A tyrosine on a loop near the target's C-terminus lies at one edge of the binding site, beside helices rich in leucine and isoleucine. The target is an ISXO2-like transposase domain-containing protein from Stichopus japonicus, possibly just one domain of it, and the binder is a 78-residue minibinder. Every structure here is predicted, and every binding outcome is computed from those structures rather than measured.

Target: MSVRKNSWFEKSNLTIKELLQFTYWWSRKVPQDFLEHELGLSSATCVDWAYFAREVCEQVILNTSSQIGGSGIHVKIDESKFGKRKYNRGRIQEGQWVFGGREVEDRGKMFMVPVEKRDENTLLTLIKKWIRPGSIIHSDCWKAYDCLSKEGYTHLKVNHSVEFVNAETGACTNHIENEWLHAKKSLPAYGSKHAHMNGYLAEHLWRSQVKHKGLDHFIEFLYSVSSVYNSTWHSPSGTH

Starting binder: QLDPRIEILRALAEELAQSPDPEKDARDFMRVVFEEMFDTLKQRAAAARARGEPVLGFIGDDLADLDAYFQAEERARQ

In silico complex, binder last:
């Protein structure tokens, strides 16, 4: 998938000054209402520029993606439903399932992808795409994960009944549950179309990695634009 | 052909990548963008170029193109 070079520019009347100001504030995660008010921009204009910014983030995540895990490395996986089902004026708005994983020891090693189905074949395909063979995978007892030990992984299940017995555990506050909370807070409150979920998750993952590495969000976004639009780019931060 | 607005973001990235203190340079540049007229920044860059001196960020090297772009943008907004 590629970023559309000219599509968002055709619909926008932003000046270079407005672009720089928007980019600065957007990179620092300023609410859209603030951008509309302070820059005098329409909601539609802000949506279009934010879409461009999320496409840059998505392209960076795709271009720098590598599998997580590896022989002897622990990876926690889970699914979470974003944008819970709601009744709204006689309509039911369905949520979007997201599949994710994170290395237990390294918060910077994480993925989140939207899924339409949570069946064994779909999830196994994603696990093989994102998690190196030989990884020690932790999951709930959901039976779609039962195949993992046959597919080159070590599989450890968290049994809620056994957890009651193992409760010395205070094992705790789980790494991926915190990541779900952070991801859900970063998305629009009223849910999004499934087609936009990739962009929102990519923005979240991009921002999380910048924060994890202690880098400046504005500078890293500019470097990200260069990495997408300059084939010879070499980032001084080493992030892309 | 790449949109000039994307080219400006790339050029700023390249200037920051060569800076010994990119956080300070980005902050100083954006302070001018937010607090002063863009014309002031153009005048400083033009003066530095006339003296053969480097200018912080891409503005010194691409000032003429940036100026033409801003003037076209201003006319289009009228």
């Amino acid at each position: 998938m590629s970023v559309r070079k000219n599509s968002w520019f055709e619909k926008s009347n932003l000046t270079i000054k407005e672009l720089l100001q928007f980019t600065y504030w957007w990179s620092r995660k300023v609410p859209q209402d603030f951008l509309e008010h302070e820059l005098g921009l329409s909601s539609a204009t802000c949506v279009d520029w934010a879409y461009f910014a999320r496409e840059v983030c998505e392209q960076v995540i795709l271009n720098t993606s590598s599998q997580i895990g590896g022989s002897g490395i622990h990876v926690k996986i889970d699914e979470s439903k974003f944008g819970k089902r709601k009744y709204n004026r006689g309509r039911i708005q369905e949520g979007q399932w997201v599949f994710g994983g994170r290395e237990v020891e390294d918060r910077g090693k994480m993925f989140m992808v939207p899924v339409e189905k949570r069946d064994e074949n779909t999830l196994l395909t994603l696990i093989k795409k994102w998690i190196r063979p030989g990884s020690i995978i932790h999951s709930d007892c959901w039976k779609a994960y039962d195949c993992l030990s046959k597919e080159g992984y070590t599989h450890l299940k968290v049994n809620h009944s056994v957890e009651f017995v193992n409760a010395e555990t205070g094992a705790c506050t789980n790494h991926i549950e915190n990541e779900w909370l952070h991801a859900k807070k970063s998305l629009p409150a009223y849910g999004s179309k499934h087609a936009h979920m990739n962009g929102y998750l990519a923005e979240h993952l991009w921002r999380s990695q910048v924060k994890h590495k202690g880098l400046d969000h504005f500078i890293e976004f500019l470097y990200s634009v260069s990495s997408v639009y300059n084939s010879t780019w070499h980032s001084p931060s080493g992030t892309h | 052909q790449l949109d000039p607005r994307i080219e400006i973001l790339r050029a700023l990235a390249e200037e920051l990548a060569q800076s010994p203190d990119p956080e300070k340079d980005a902050r100083d540049f954006m302070r001018v963008v937010f607090e002063e007229m863009f014309d002031t920044l153009k005048q400083r860059a033009a003066a530095a170029r006339a003296r053969g001196e480097p200018v912080l960020g891409f503005i010194g090297d691409d000032l003429a193109d940036l100026d033409a772009y801003f003037q076209a943008e201003e006319r289009a907004r009228q």

That tyrosine is the target's Tyr229, and the binder meets it with the start of its first helix. Each trial alters the template, meaning the best design so far.

Binder Leu12 rests against target Leu222, while Leu16, also in the first helix, only grazes target Ile219, Leu222 and Tyr223. With Leu12Ile and Leu16Glu together, is predicted binding tighter, looser or the same?

Far looser, with no reliable placement on the target. A charge beside this oily patch could be costly, as could isoleucine's branching in a helix, but the trial cannot separate the two.

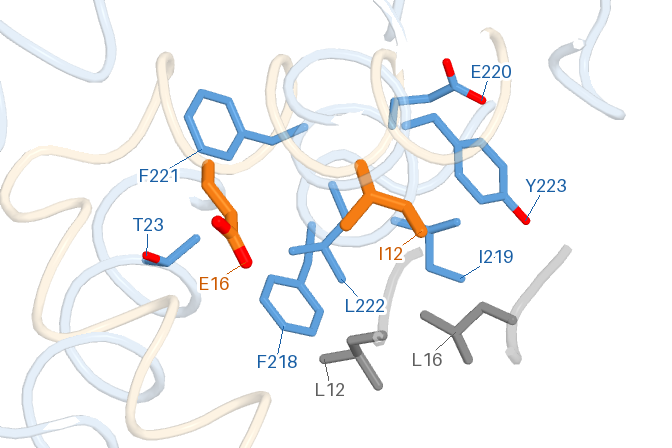
Leu12Ile and Leu16Glu laid onto the template's pose near target Ile219, Leu222 and Tyr223, with old side chains gray, new ones orange and target residues blue. These views use one predicted model apiece and draw its polar contacts as dashes; the text counts only contacts that most of the models share.

Glu23, in the binder's second helix, touches target Ile219 and the similarly charged Asp216. Does Glu23Arg strengthen the modelled hold?

Yes. The arginine hydrogen-bonds to the backbones of target Gly214 and His240, and relief of the repulsion with Asp216 probably contributes to the gain. This variant becomes the template.

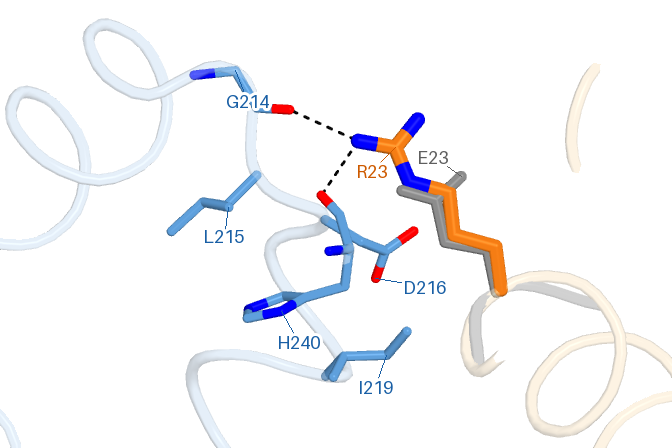
Glu23Arg with target Gly214, Asp216, Ile219 and His240.

Binder Pro20 sits in a loop with no lasting target contact. Is Pro20Gly predicted to help, hurt or be neutral?

It is about neutral. Glycine makes no steady contact either, and although binder Arg5 and Leu16 lose contacts, the loop seems to tolerate the extra flexibility. The template stays.

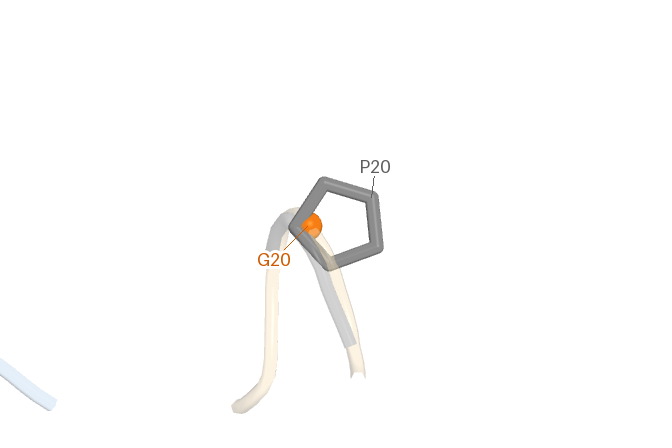
Pro20Gly, with no target residue close enough to draw.

Arg5, in the binder's first helix, hydrogen-bonds to the backbones of target Phe9, Ser12 and Leu14 and leans on Phe9 and Leu19. What is the predicted verdict on Arg5Gln?

Looser. Glutamine touches target Leu19 and Trp49 but makes none of those hydrogen bonds. Arginine's reach and charged tip probably suit the backbone carbonyls here, and it is retained.

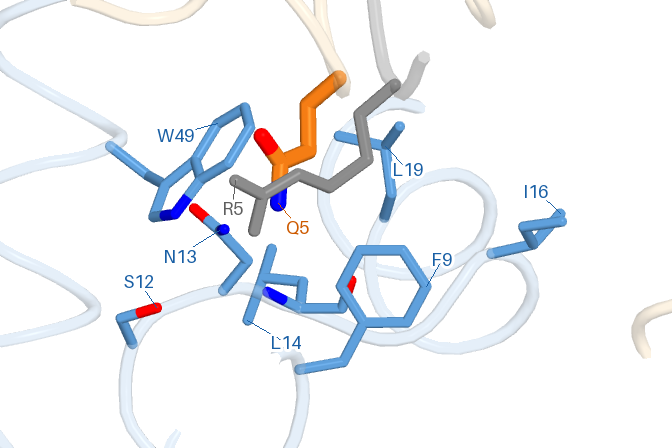
Arg5Gln with target Phe9, Ser12, Leu14, Leu19 and Trp49.

The binder's loop residue Met37 lies against target Trp25, Phe34, Glu38 and Leu39, while Asp65 in its fourth helix has no steady partner. Do Met37Asp and Asp65Glu strengthen predicted binding?

Yes, and both enter the template. Neither new side chain holds a target contact, though binder Arg23 now touches target Ile219. The contacts do not explain the gain, and neither mutation can be credited alone.

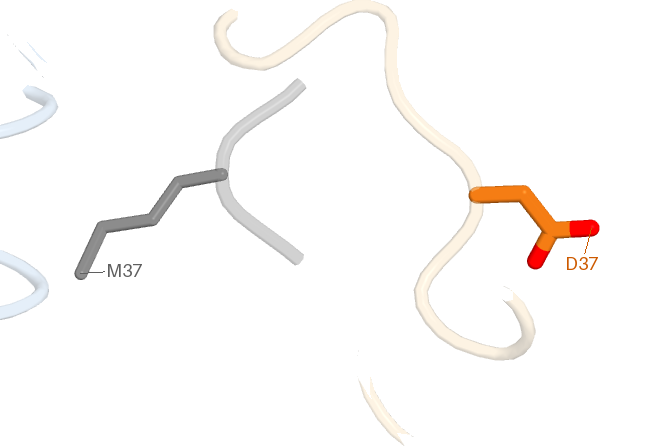
Met37Asp, with the old binder laid onto the new pose and no target residue close enough to draw.

Binder Arg23 now hydrogen-bonds to the backbone of target Gly214 and rests on Ile219. Does Arg23Lys help, hurt or make no difference in the prediction?

It makes little difference, so arginine stays. Lysine keeps the Ile219 contact without the hydrogen bond. This suggests that replacing the negative charge near target Asp216 with a positive one matters more than that bond.

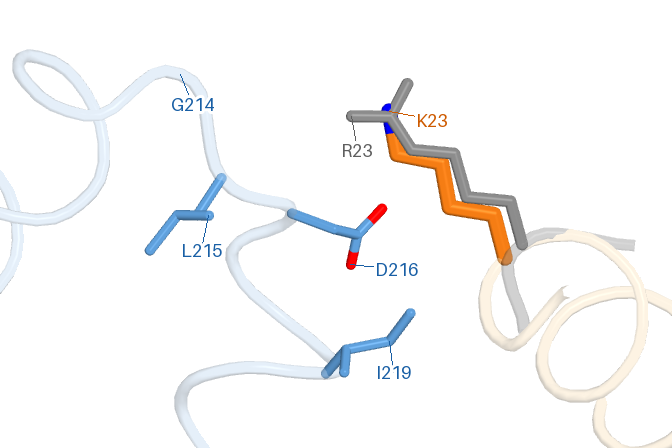
Arg23Lys with target Gly214, Asp216 and Ile219.

Neither of the binder's loop residues Pro20 and Glu53 steadily touches the target. Is Pro20Gly with Glu53Leu expected to bind more tightly, more loosely or the same?

About the same. The replacements also make no lasting contact, which probably explains the indifference. Neither is kept.

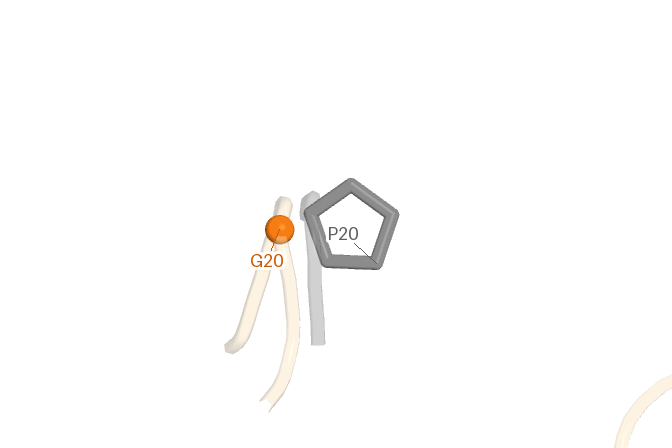
Pro20Gly, with no target residue near enough to show.

Arg10, in the binder's first helix, lies against target Ser226 and Tyr229, while Phe70 in the fourth has no regular contact. Do Arg10Tyr and Phe70Tyr strengthen the computed hold?

No, it gets far weaker, and the pair is dropped. Tyr10 touches the same residues and Tyr70 still has no partner, but the binder shifts and its Ala17 leaves target Tyr223. A rigid ring may fit poorly at position 10, or the new hydroxyl at 70 may disturb the binder's own fold.

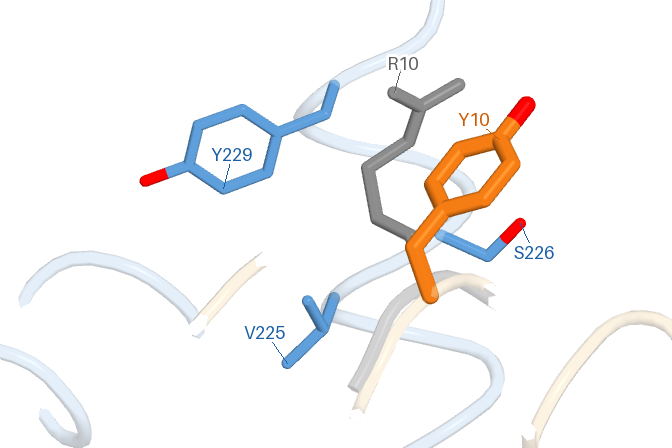
Arg10Tyr with target Val225, Ser226 and Tyr229.

Leu2, in the binder's opening loop, leans on target Tyr229. How does Leu2Ile rate in the prediction: helpful, harmful or neutral?

Roughly neutral. Isoleucine meets the same ring, so either hydrophobic shape seems to serve. Binder Glu14 and Leu16 pick up contacts to no clear benefit, and leucine remains.

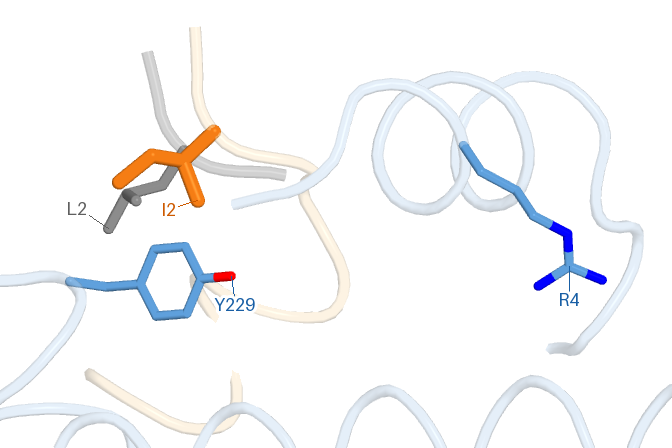
Leu2Ile with target Arg4 and Tyr229.

Leu66, in the binder's fourth helix, has no steady target contact. Does Leu66Thr leave modelled binding tighter, looser or the same?

Tighter, and it joins the template. Threonine touches target Ile16. Elsewhere, binder Glu14 hydrogen-bonds to target Asn230, and both Glu14 and Ala17 meet target Trp233. The smaller side chain may let the binder settle more closely.

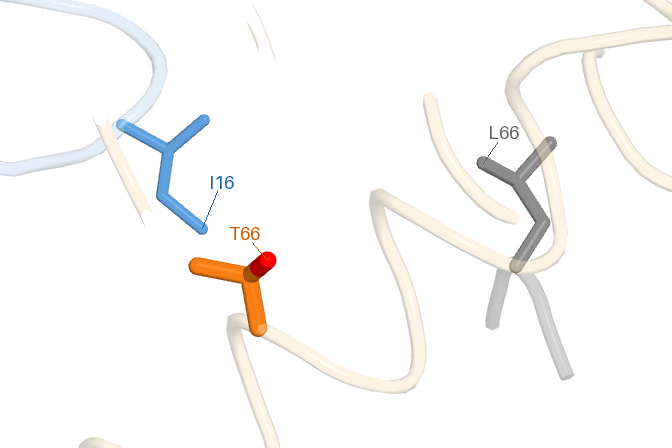
Leu66Thr beside target Ile16, with the old binder laid onto the new pose.

Binder Arg5 bonds to the backbones of target Phe9 and Leu14 and touches Ile16 and Leu19. Further along the helix, Ala17 meets target Tyr223, Trp233 and Pro236, with a backbone hydrogen bond to Tyr223. Do Arg5Phe and Ala17Ile strengthen the predicted grip?

No, it weakens greatly, and the template stands. The binder shifts, Phe5 touches target Leu19 and Trp49 without hydrogen bonds, and Ile17 reaches only Tyr223. Losing arginine's bonds probably hurts, as with glutamine, but extra bulk at 17 may share the blame.

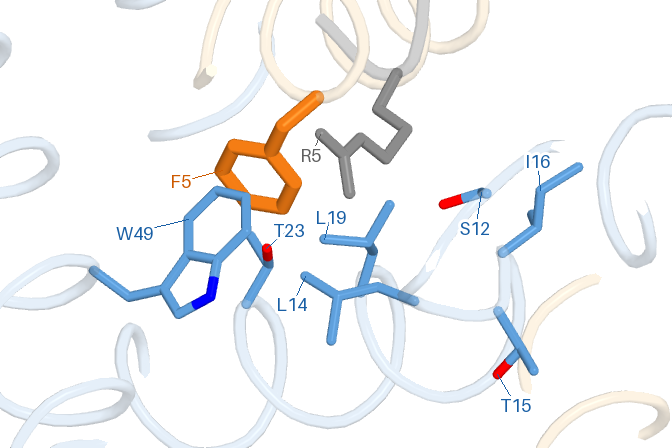
Arg5Phe with target Leu14, Ile16, Leu19 and Trp49.

Pro22, early in the binder's second helix, just brushes target Ile219 and Tyr223. Is Pro22Asp expected to help, hurt or be neutral?

It hurts badly and is set aside. Aspartate finds no steady partner, the binder moves, and hydrogen bonds from its Arg5 to target Leu14 and its Glu14 to target Asn230 vanish. Proline's slight contacts hardly explain this, but its rigidity may help align the helices.

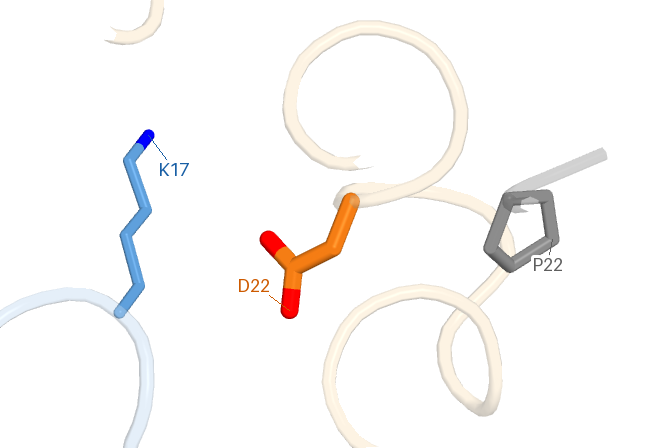
Pro22Asp with target Lys17, the old binder laid onto the new pose.

Ala13, in the binder's first helix, nestles against target Leu222, Tyr223 and Trp233. Is the prediction for Ala13Ile tighter, looser or unchanged?

Far looser, with no dependable bound arrangement, so alanine stays. The surroundings are hydrophobic, but there is probably no room for a larger, branched side chain.

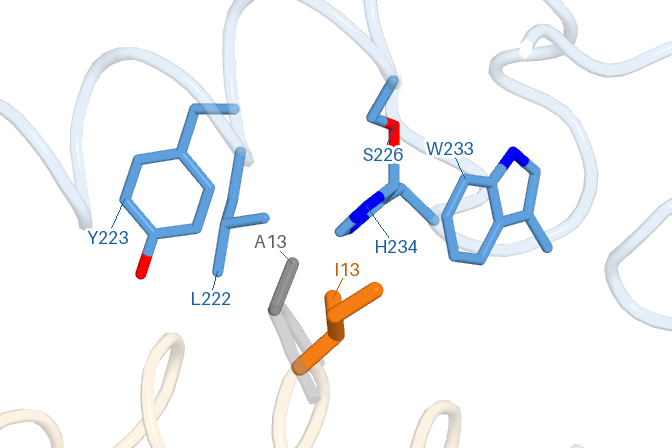
Ala13Ile with target Leu222, Tyr223, Ser226 and Trp233.

Binder Leu9, in the first helix, contacts target Leu19, Leu222 and Val225, while Ala26 in the second contacts target Phe218 and Ile219. Do Leu9Arg and Ala26Lys strengthen computed binding?

No, it becomes far weaker, with no trustworthy placement, and neither is kept. Both put long, charged side chains against nonpolar surfaces, so either could be responsible.

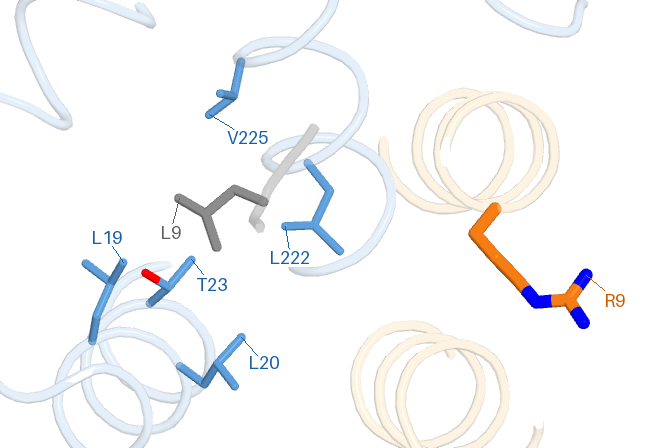
Leu9Arg laid onto the template's pose near target Leu19, Leu222 and Val225.

Arg44, in the binder's third helix, has no lasting target contact. Is Arg44Leu predicted to help, hurt or be neutral?

It helps, and is carried forward. Leucine has no steady contact either, and binder Glu14 loses its links to target Asn230 and Trp233, so those appear dispensable. The contacts do not account for the gain, which might arise within the binder's fold.

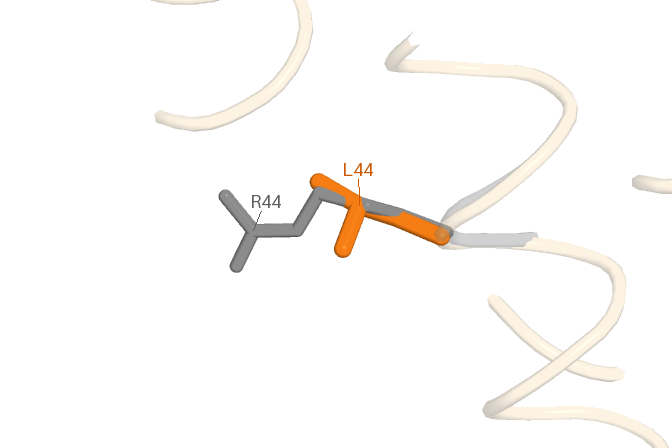
Arg44Leu, with no target residue close enough to draw.

The best design overall carries Glu23Arg, Met37Asp, Arg44Leu, Asp65Glu and Leu66Thr. It is predicted to bind far better than the starting binder, with a confidently modelled interface.

Final binder: QLDPRIEILRALAEELAQSPDPRKDARDFMRVVFEEDFDTLKQLAAAARARGEPVLGFIGDDLAETDAYFQAEERARQ

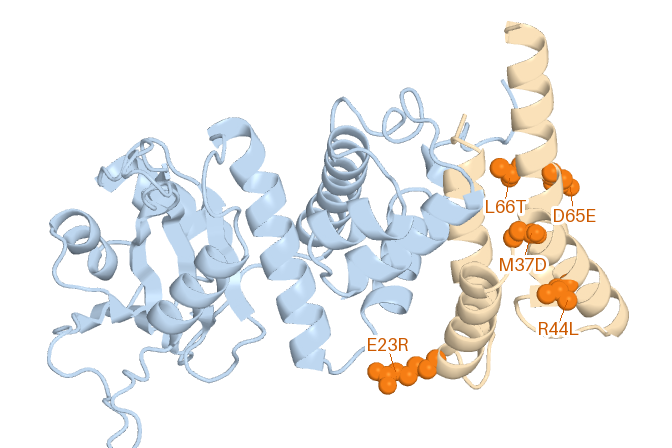
The final complex, with the target pale blue, the binder pale orange and side chains that differ from the start as orange spheres.

What does this target want from a binder?

The predictions favor a close hydrophobic fit. The binder's Leu9 and Leu12 cover target Leu222, with Leu9 also reaching Leu19 and Val225. Binder Phe29, Met30, Val33 and Phe34 cover the surface around target Leu20, Tyr24 and Trp25, though no trial varies them. Alanine suits binder position 13, and the alanines at 17 and 26 are best left alone, although they are changed only in pairs.

Around the edges, the predictions favor arginine at binder position 5 for the target's backbone, arginine or lysine at 23 near target Asp216, and threonine at 66 by target Ile16. Leucine or isoleucine at 2, along with the retained Arg10, meets target Tyr229. They also favor keeping binder Pro22 and adopting Leu44 and the Asp37–Glu65 pair, for reasons the contacts leave unclear. They argue against bulk at 13, an acidic side chain at 23 and, less certainly, charges in the hydrophobic center of the interface.